The target is a glycosyltransferase 2-like domain-containing protein from Bacteroidota.

Target sequence: MNVSLILPCYNPPQDWERNVYTNYVAFCDRINDKAELIMVIDGVSESITGEQLIYLQQNIPLLKLIQYAENRGKGYALRQGVAAATGNIILYTDIDFPYTIESMYAVYNDLKNDFHDVAIGVKNESYYTHIPPVRKAISQALRAMIKTFLSLPVTDTQCGLKGFKQTVKPLFLKTTIDRYLFDLEFVRNCYGSRHHTIHPIPVALNEQVHFRKMNYRILLPELLNFAMLLTKKPNE

Starting minibinder sequence: MPLDGVYVTSPSARRLAEAARELLKELRKRDVMIYFYPNENYYLAQIRAVSGGSSPEFLERAKRRFEEYIRELER

Computed backbone of the complex, before any changes:
């Protein structure tokens, strides 16, 4: 298996299963290869019906589906998907495919040609002009904290499109953060490794992407997760 | 010694998927995962315990319940 594509799924929008199929096929066509699709359903939800799952199972022969009863967080869901991945190249993205197929290809292609071991999607500043002001401010504050306290070469760590070679899999599986900051923990572990090369890749959002309002109640747990990262060695 | 998990099969993807959802609702406090694998002639589900092994007795009870849900959906 050359490629695994991992999708965490929680409360997806209407008709999400048709969108998954369309984008999966487009991705496979663009890379001119088969991809194992690993979908992790992060808790039982009324928005995910048996009919939707049957549609995907019948139309995607390389689908692996993982389900469990309780929502645990995107980071937890991705760890279950990464643990099940058999591809030489592992990519993850969001269930709604918010990034263009060309962006996904750019991440894939960087890894396929052995240029780097980890390819991290990053957004340019033009995408931040279309985000709600509070979300933009929180993102900028996080990036400043990362630069000041973690000294990472890349501060745009929260992009939902990333890829890595199978040899990097243990660094992802070592992450402990289950929610928003799991991406930062993973990126920090990658830069702390002496054996892996990391490459930030500019990615583009599809035109129809809409941002939801930030639930500020999640900020305190995530601040605690950031404080934990300050005391923890990379690659623990 | 804990099992990696127990397996349930069905010729119907529909019955397997619907039964799995009902089982997960019943067992929502028990940290279980259900993995679905396609096969040429049948559909395969595997029940695994999260965070370490559940007793073989629990996994066998979960398998029996899964099979009961599948039979209830036969038509």
């Amino acid at each position: 298996m050359n490629v695994s594509l991992i999708l965490p799924c929680y409360n997806p929008p209407q008709d999400w299963e048709r969108n998954v199929y369309t984008n999966y096929v487009a991705f496979c066509d663009r890379i001119n290869d088969k991809a194992e699709l690993i979908m992790v359903i992060d808790g039982v939800s009324e928005s995910i019906t048996g009919e939707q799952l049957i549609y995907l199972q019948q139309n995607i022969p390389l689908l692996k589906l993982i389900q469990y009863a309780e929502n645990r967080g995107k980071g937890y869901a991705l760890r279950q998907g990464v643990a099940a991945a058999t591809g030489n190249i592992i990519l993850y993205t969001d269930i709604d495919f918010p990034y263009t197929i060309e962006s996904m290809y750019a991440v894939y292609n960087d890894l396929k040609n052995d240029f780097h071991d980890v390819a991290i999607g990053v957004k340019n500043e033009s995408y931040y002009t279309h985000i709600p002001p509070v979300r933009k401010a929180i993102s900028q504050a996080l990036r400043a904290m990362i630069k000041t306290f973690l000294s990472l070469p890349v501060t745009d760590t929260q992009c939902g499109l990333k890829g890595f070679k199978q040899t990097v899999k243990p660094l992802f599986l070592k992450t402990t953060i289950d929610r928003y900051l799991f991406d930062l923990e993973f990126v920090r572990n990658c830069y702390g490794s002496r054996h892996h090369t990391i490459h930030p890749i500019p990615v583009a959002l599809n035109e129809q992407v809409h941002f939801r309002k930030m639930n500020y109640r999640i900020l305190l747990p995530e601040l605690l997760n950031f404080a934990m990262l300050l005391t923890k060695k990379p690659n623990e | 010694m804990p099992l990696d998990g127990v397996y349930v099969t069905s010729p119907s993807a529909r019955r397997l998927a619907e039964a799995a959802r009902e089982l997960l609702k019943e067992l929502r406090k028990r940290d279980v995962m259900i993995y679905f694998y396609p096969n040429e002639n049948y559909y395969l589900a595997q029940i695994r315990a999260v965070s370490g092994g559940s007793s073989p007795e629990f996994l066998e009870r979960a398998k029996r319940r899964f099979e009961e849900y599948i039979r209830e959906l036969e038509r």

Every structure and every effect on binding described here comes from a computational prediction, and none has been measured.

If we make I34E/F36A in the starting binder, do we lose predicted affinity? Yes, it falls steeply. Both positions lie on the binder's second strand, where I34 forms a backbone hydrogen bond with the target's Q67. F36 forms another with the target's L65 and rests its ring against L65 and Q67. After the changes, the model cannot place the binder with confidence. Backbone bonds need no particular side chain, but adding a charge and removing a large hydrophobic ring may undermine the strand that makes them. We cannot tell which change costs more, and the starting design remains our baseline.

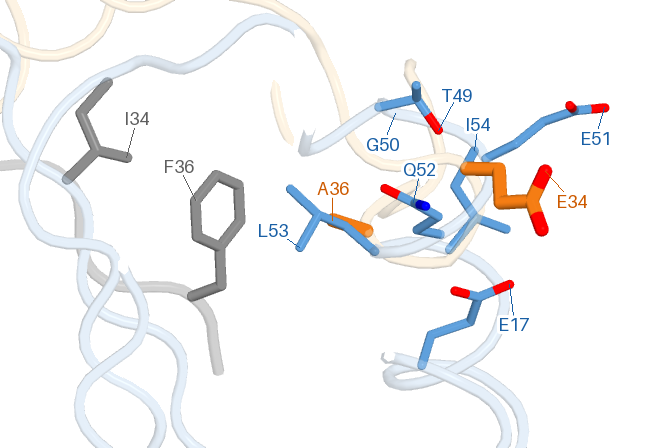
I34E/F36A laid onto the earlier design's pose, with old side chains in gray, new ones in orange and target residues, including E17 and T49 to I54, in blue. Throughout, dashed lines are the polar contacts of just the one model drawn; some don't hold up in repeat predictions, and the text doesn't count them.

Is L24Y a favourable change for binding the target? No, it is predicted to be strongly unfavourable. L24, on the binder's first helix, nestles against the target's V44, Q67 and Y68. With tyrosine there, no reliable complex emerges, so we have no new contacts to inspect. A reasonable inference is that the long, rigid ring and its hydroxyl do not fit a space that accommodates leucine. We keep L24.

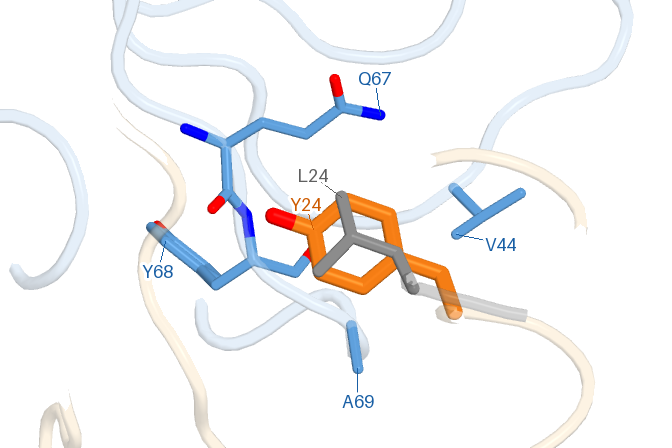
L24Y beside the target's V44, Q67, Y68 and A69.

Is the A17K/E18F version a better binder than the baseline? No, the model makes it a poorer one. These neighbours on the first helix begin with only faint contacts, A17 with the target's I54 and Q57, and E18 with its G50. The variant's placement is uncertain. Lysine may bring an unwelcome charge up to the hydrophobic I54, or phenylalanine may be too bulky, but this step cannot separate the two. Neither is carried forward.

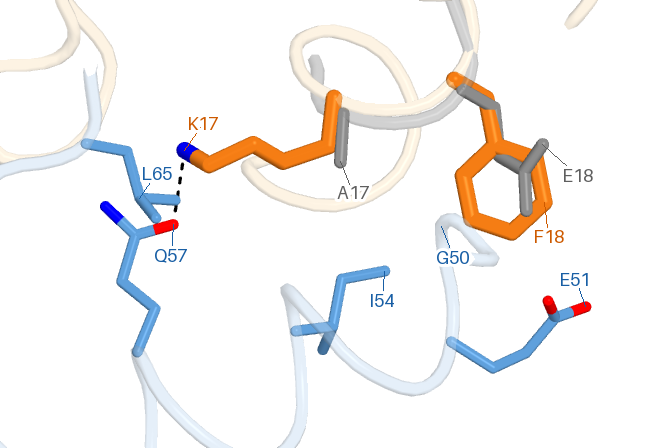
A17K/E18F with the target's G50, E51, I54, Q57 and L65.

Could L24M weaken the interaction with the target? Yes, the prediction is plainly weaker. Leucine's contacts with the target's V44, Q67 and Y68 again give way to a complex the model is unsure of. Methionine is hydrophobic and similar in volume, but it is longer, unbranched and more flexible. Together with the tyrosine result, this suggests that shape matters here as well as hydrophobicity. The baseline stands.

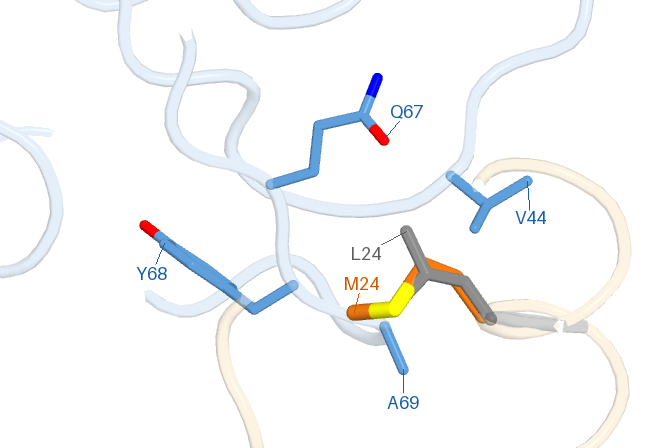
L24M among the target's V44, Q67, Y68 and A69.

In the model, does R21N tighten or loosen the complex? Neither; it is about unchanged. R21, on the binder's first helix, only grazes the target's S45, I48, T49, G50 and Q67. The shorter asparagine lies against the target's V44 and hydrogen-bonds to Q67, while the binder's K25 loses its own contact with V44. The gains and the loss may simply offset each other, and we stay with arginine.

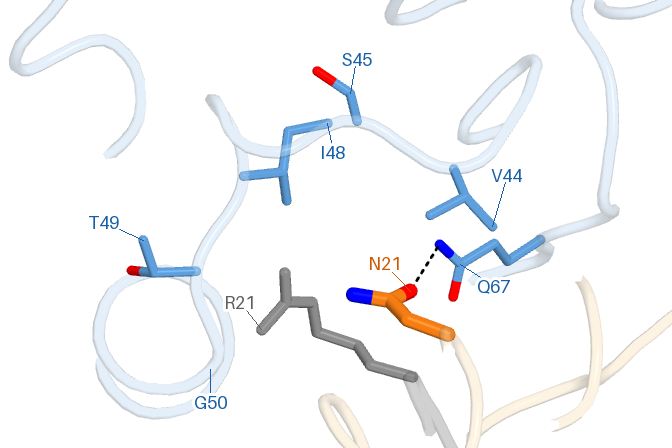
R21N with the target's V44, S45, I48, T49, G50 and Q67.

Is P38K a gain-of-affinity change? Yes, predicted affinity improves. P38, on the binder's second strand, hardly reaches the target's P61 and L63. Lysine makes a hydrogen bond to the backbone of the target's Q57, and elsewhere the binder's R21 settles against the target's V44. The long side chain offers a donor that proline lacks. Proline also suits most strand positions poorly, so its removal may help in itself. P38K enters the baseline.

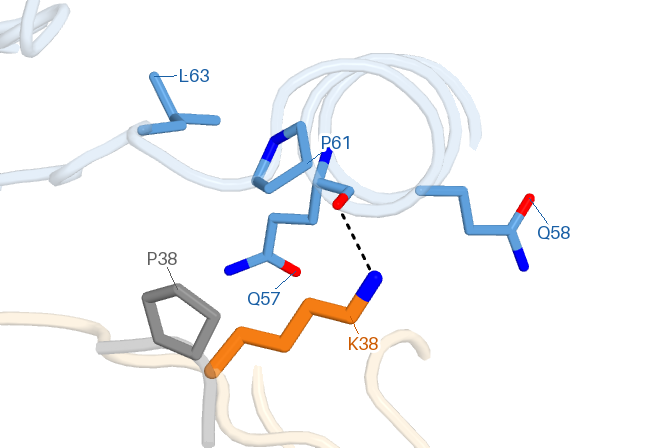
P38K near the target's Q57, Q58, P61 and L63.

If we now make A17I, do we lose affinity in the model? No, we gain a great deal. In this baseline, the binder's A17 just brushes the target's G50 and L53. Isoleucine extends to L53, I54 and Q57, all on one target helix, and probably fills a largely hydrophobic gap that alanine leaves open. The gain comes even though the binder's R21 and K25 lose contact with the target's V44, and its L24 with the target's A69. The earlier lysine here was also larger than alanine, but it was charged and came with a second change. We carry A17I forward.

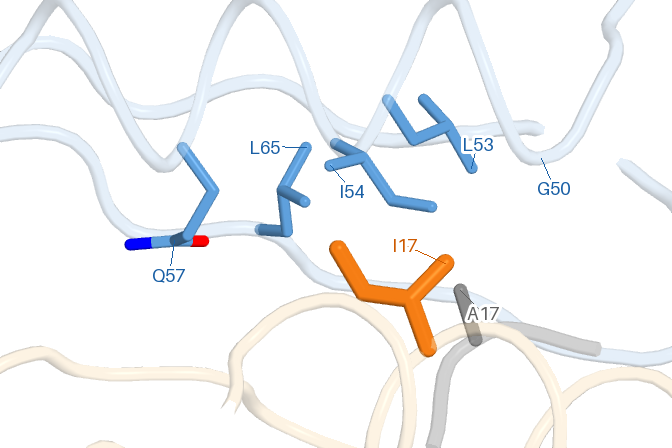
A17I facing the target's G50, L53, I54, Q57 and L65.

Is V32I/F36L favourable for binding? Yes, the prediction is favourable. Both changes are on the binder's second strand. Isoleucine at 32 skims the target's Q67, Y68 and A69, just as valine does. At 36, leucine keeps the backbone hydrogen bond to the target's L65, but its side chain meets the target's Q57, whereas phenylalanine leans on L65. The binder's I17 now reaches L65 as well. The contacts point to position 36, though this step alone cannot assign the credit. Both changes join the baseline.

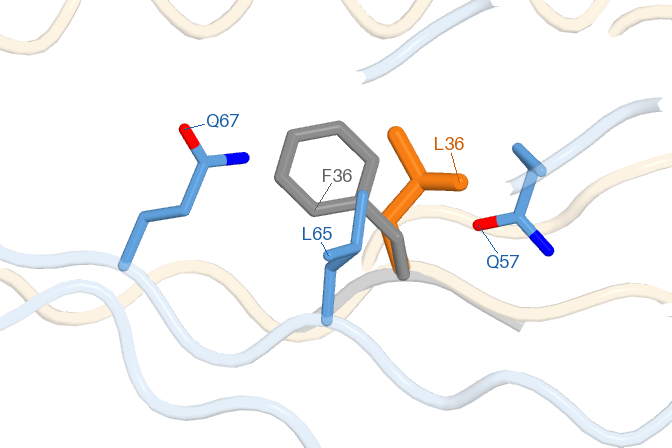
F36L with the target's Q57, L65 and Q67.

Is the L36F version, with I32 left in place, a better binder than the baseline? No, it is predicted to be poorer. The backbone bond to the target's L65 survives, but the side chain gives up the target's Q57 and returns to L65, and the binder's I17 loses its contact with L65. This reversal isolates position 36 and shows that leucine is preferred in this setting. The smaller side chain seems to let the binder's helix and strand fit around the same target patch together. L36 stays.

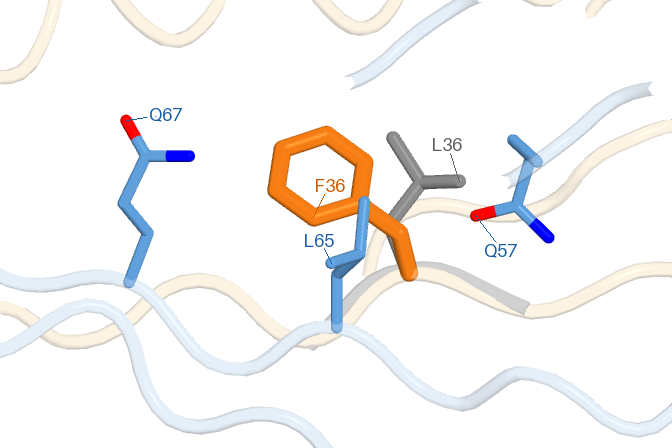
L36F beside the target's Q57, L65 and Q67.

Could V50M weaken the interaction? That is unlikely; the modelled strength stays similar. V50 sits in a binder loop, at the edge of contact with the target's R72 and Y76. Methionine stretches out to lie against both of them and Y68. Aromatic rings are usually good partners for methionine, so the contacts do not explain the lack of benefit. We retain valine.

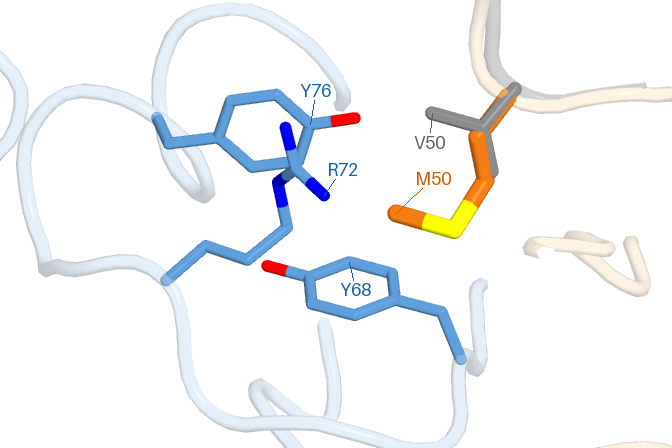
V50M with the target's Y68, R72 and Y76.

Does Y35I/V50H tighten or loosen the computed complex? Neither to any clear degree. On the binder's second strand, Y35 rests on the target's I66, and isoleucine, a good strand former, touches both I66 and K64. In the loop, histidine replaces valine's slight contacts with fuller ones to the target's Y68, R72 and Y76, including a hydrogen bond to Y76. Meanwhile the binder's I17 slips away from the target's L65. That loss might cancel the additions, but the separate effects are unknown. Neither change is adopted.

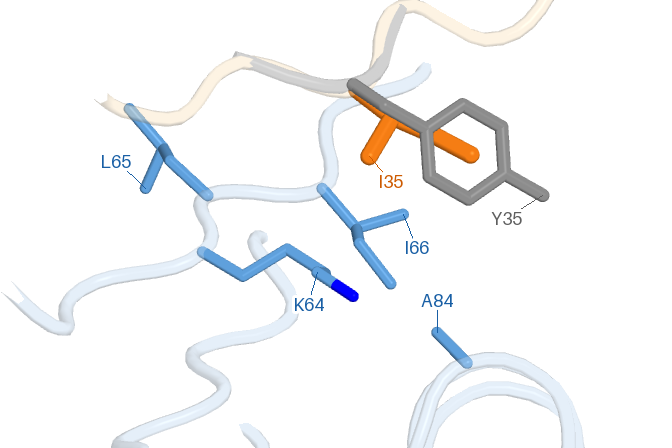
Y35I with the target's K64, L65, I66 and A84.

Is E18K a gain-of-affinity change? No, predicted affinity is essentially unchanged. E18, on the binder's first helix, lies against the target's I54 and close to the like charge of its E51. Lysine preserves the I54 contact and turns that apparent repulsion into a salt bridge. Such a pair may be worth little if it is exposed to water, which screens charges. The baseline keeps E18.

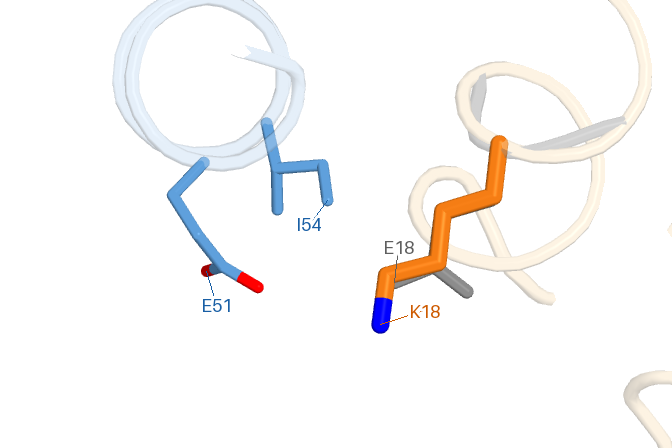
E18K next to the target's E51 and I54.

If we make A20T/R21M, do we lose predicted affinity? No, it holds at about the same level. On the binder's first helix, threonine at 20 firms up alanine's marginal contact with the target's Q67. R21 in this baseline hydrogen-bonds to the backbone of the target's I48 and lies along T49 and G50. Methionine maintains the latter contacts but cannot donate the bond, and the binder's L24 loses touch with the target's V44. With no net gain, we leave both changes behind.

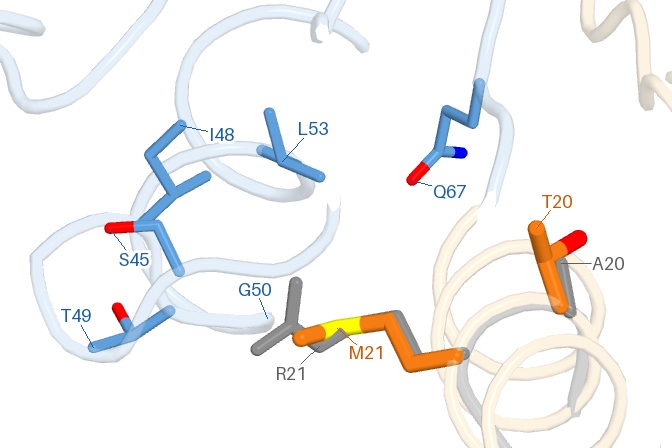
A20T/R21M with the target's S45, I48, T49, G50, L53 and Q67.

Is L24I favourable for binding? In the model it is neutral, neither helpful nor harmful. Like leucine, isoleucine on the binder's helix contacts the target's Q67 and Y68, but it trades V44 for A69. Tyrosine and methionine both fared badly here, albeit in the starting design, so the site appears to prefer a compact, branched hydrophobic side chain. We continue with leucine.

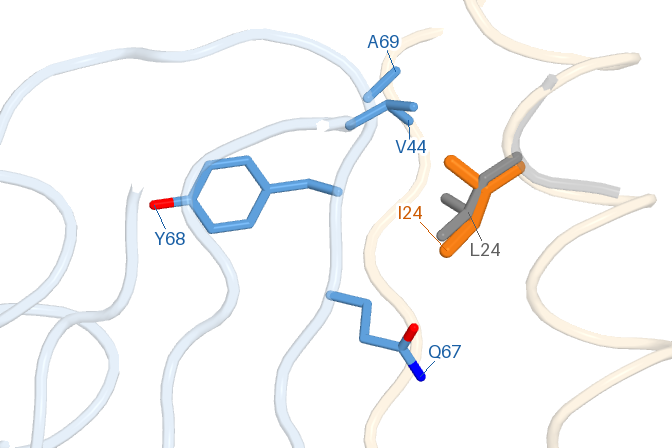
L24I among the target's V44, Q67, Y68 and A69.

Is the version with R21M alone a better binder than the baseline? No, they are predicted to be on par. Methionine again follows the target's T49 and G50 without arginine's hydrogen bond to I48, and the binder's L24 again leaves the target's V44. Since A20T is absent, we can infer that neither this bond nor arginine's charge is essential, which agrees with the neutral asparagine result. R21 remains.

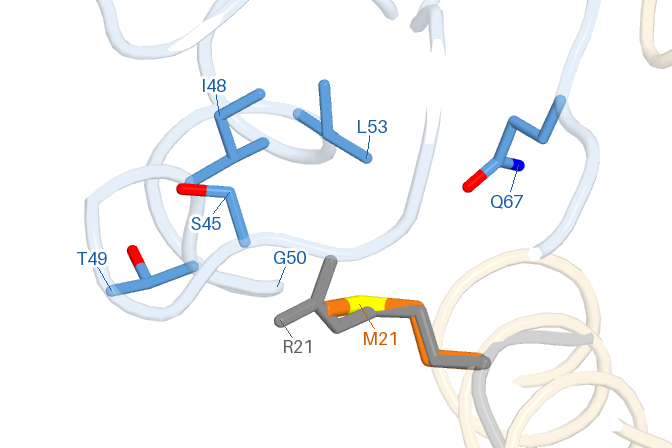
R21M with the target's S45, I48, T49, G50, L53 and Q67.

The best design overall therefore carries A17I/V32I/F36L/P38K. It is predicted to bind far better than the starting design, and the model is confident in its interface.

Final sequence: MPLDGVYVTSPSARRLIEAARELLKELRKRDIMIYLYKNENYYLAQIRAVSGGSSPEFLERAKRRFEEYIRELER

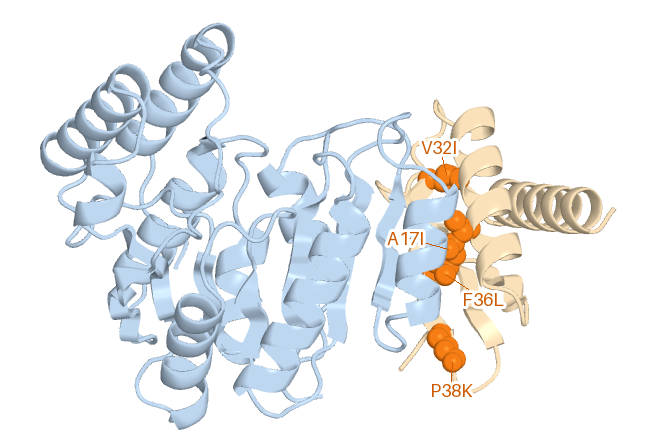
The whole final complex, with the target in pale blue, the binder in pale orange and the side chains that differ from the start as orange spheres.

So what does this target want from a binder? The predictions favour a strand that pairs with the target's own, through backbone hydrogen bonds from binder positions 34 and 36 to the target's Q67 and L65. Along that strand, the binder's M33 covers the target's I66, Y68, Y76 and Q80, while Y35 and Y37 meet the target's I66 and K64. At the margins, the binder's R14, R28 and D31 form salt bridges with the target's E51, E70 and R72, respectively, although no step tests their worth.

The clearest predicted preferences are for branched hydrophobic side chains: isoleucine at binder position 17 against the target's L53, I54, Q57 and L65, leucine rather than phenylalanine at 36, and leucine or isoleucine at 24. Lysine is favoured over proline at 38, though its hydrogen bond is not evident in the final complex. Binder positions 18, 21 and 50 tolerate some variety, but new contacts there bring no predicted gain. The predictions argue against tyrosine or methionine at 24, and against the pairs I34E/F36A and A17K/E18F.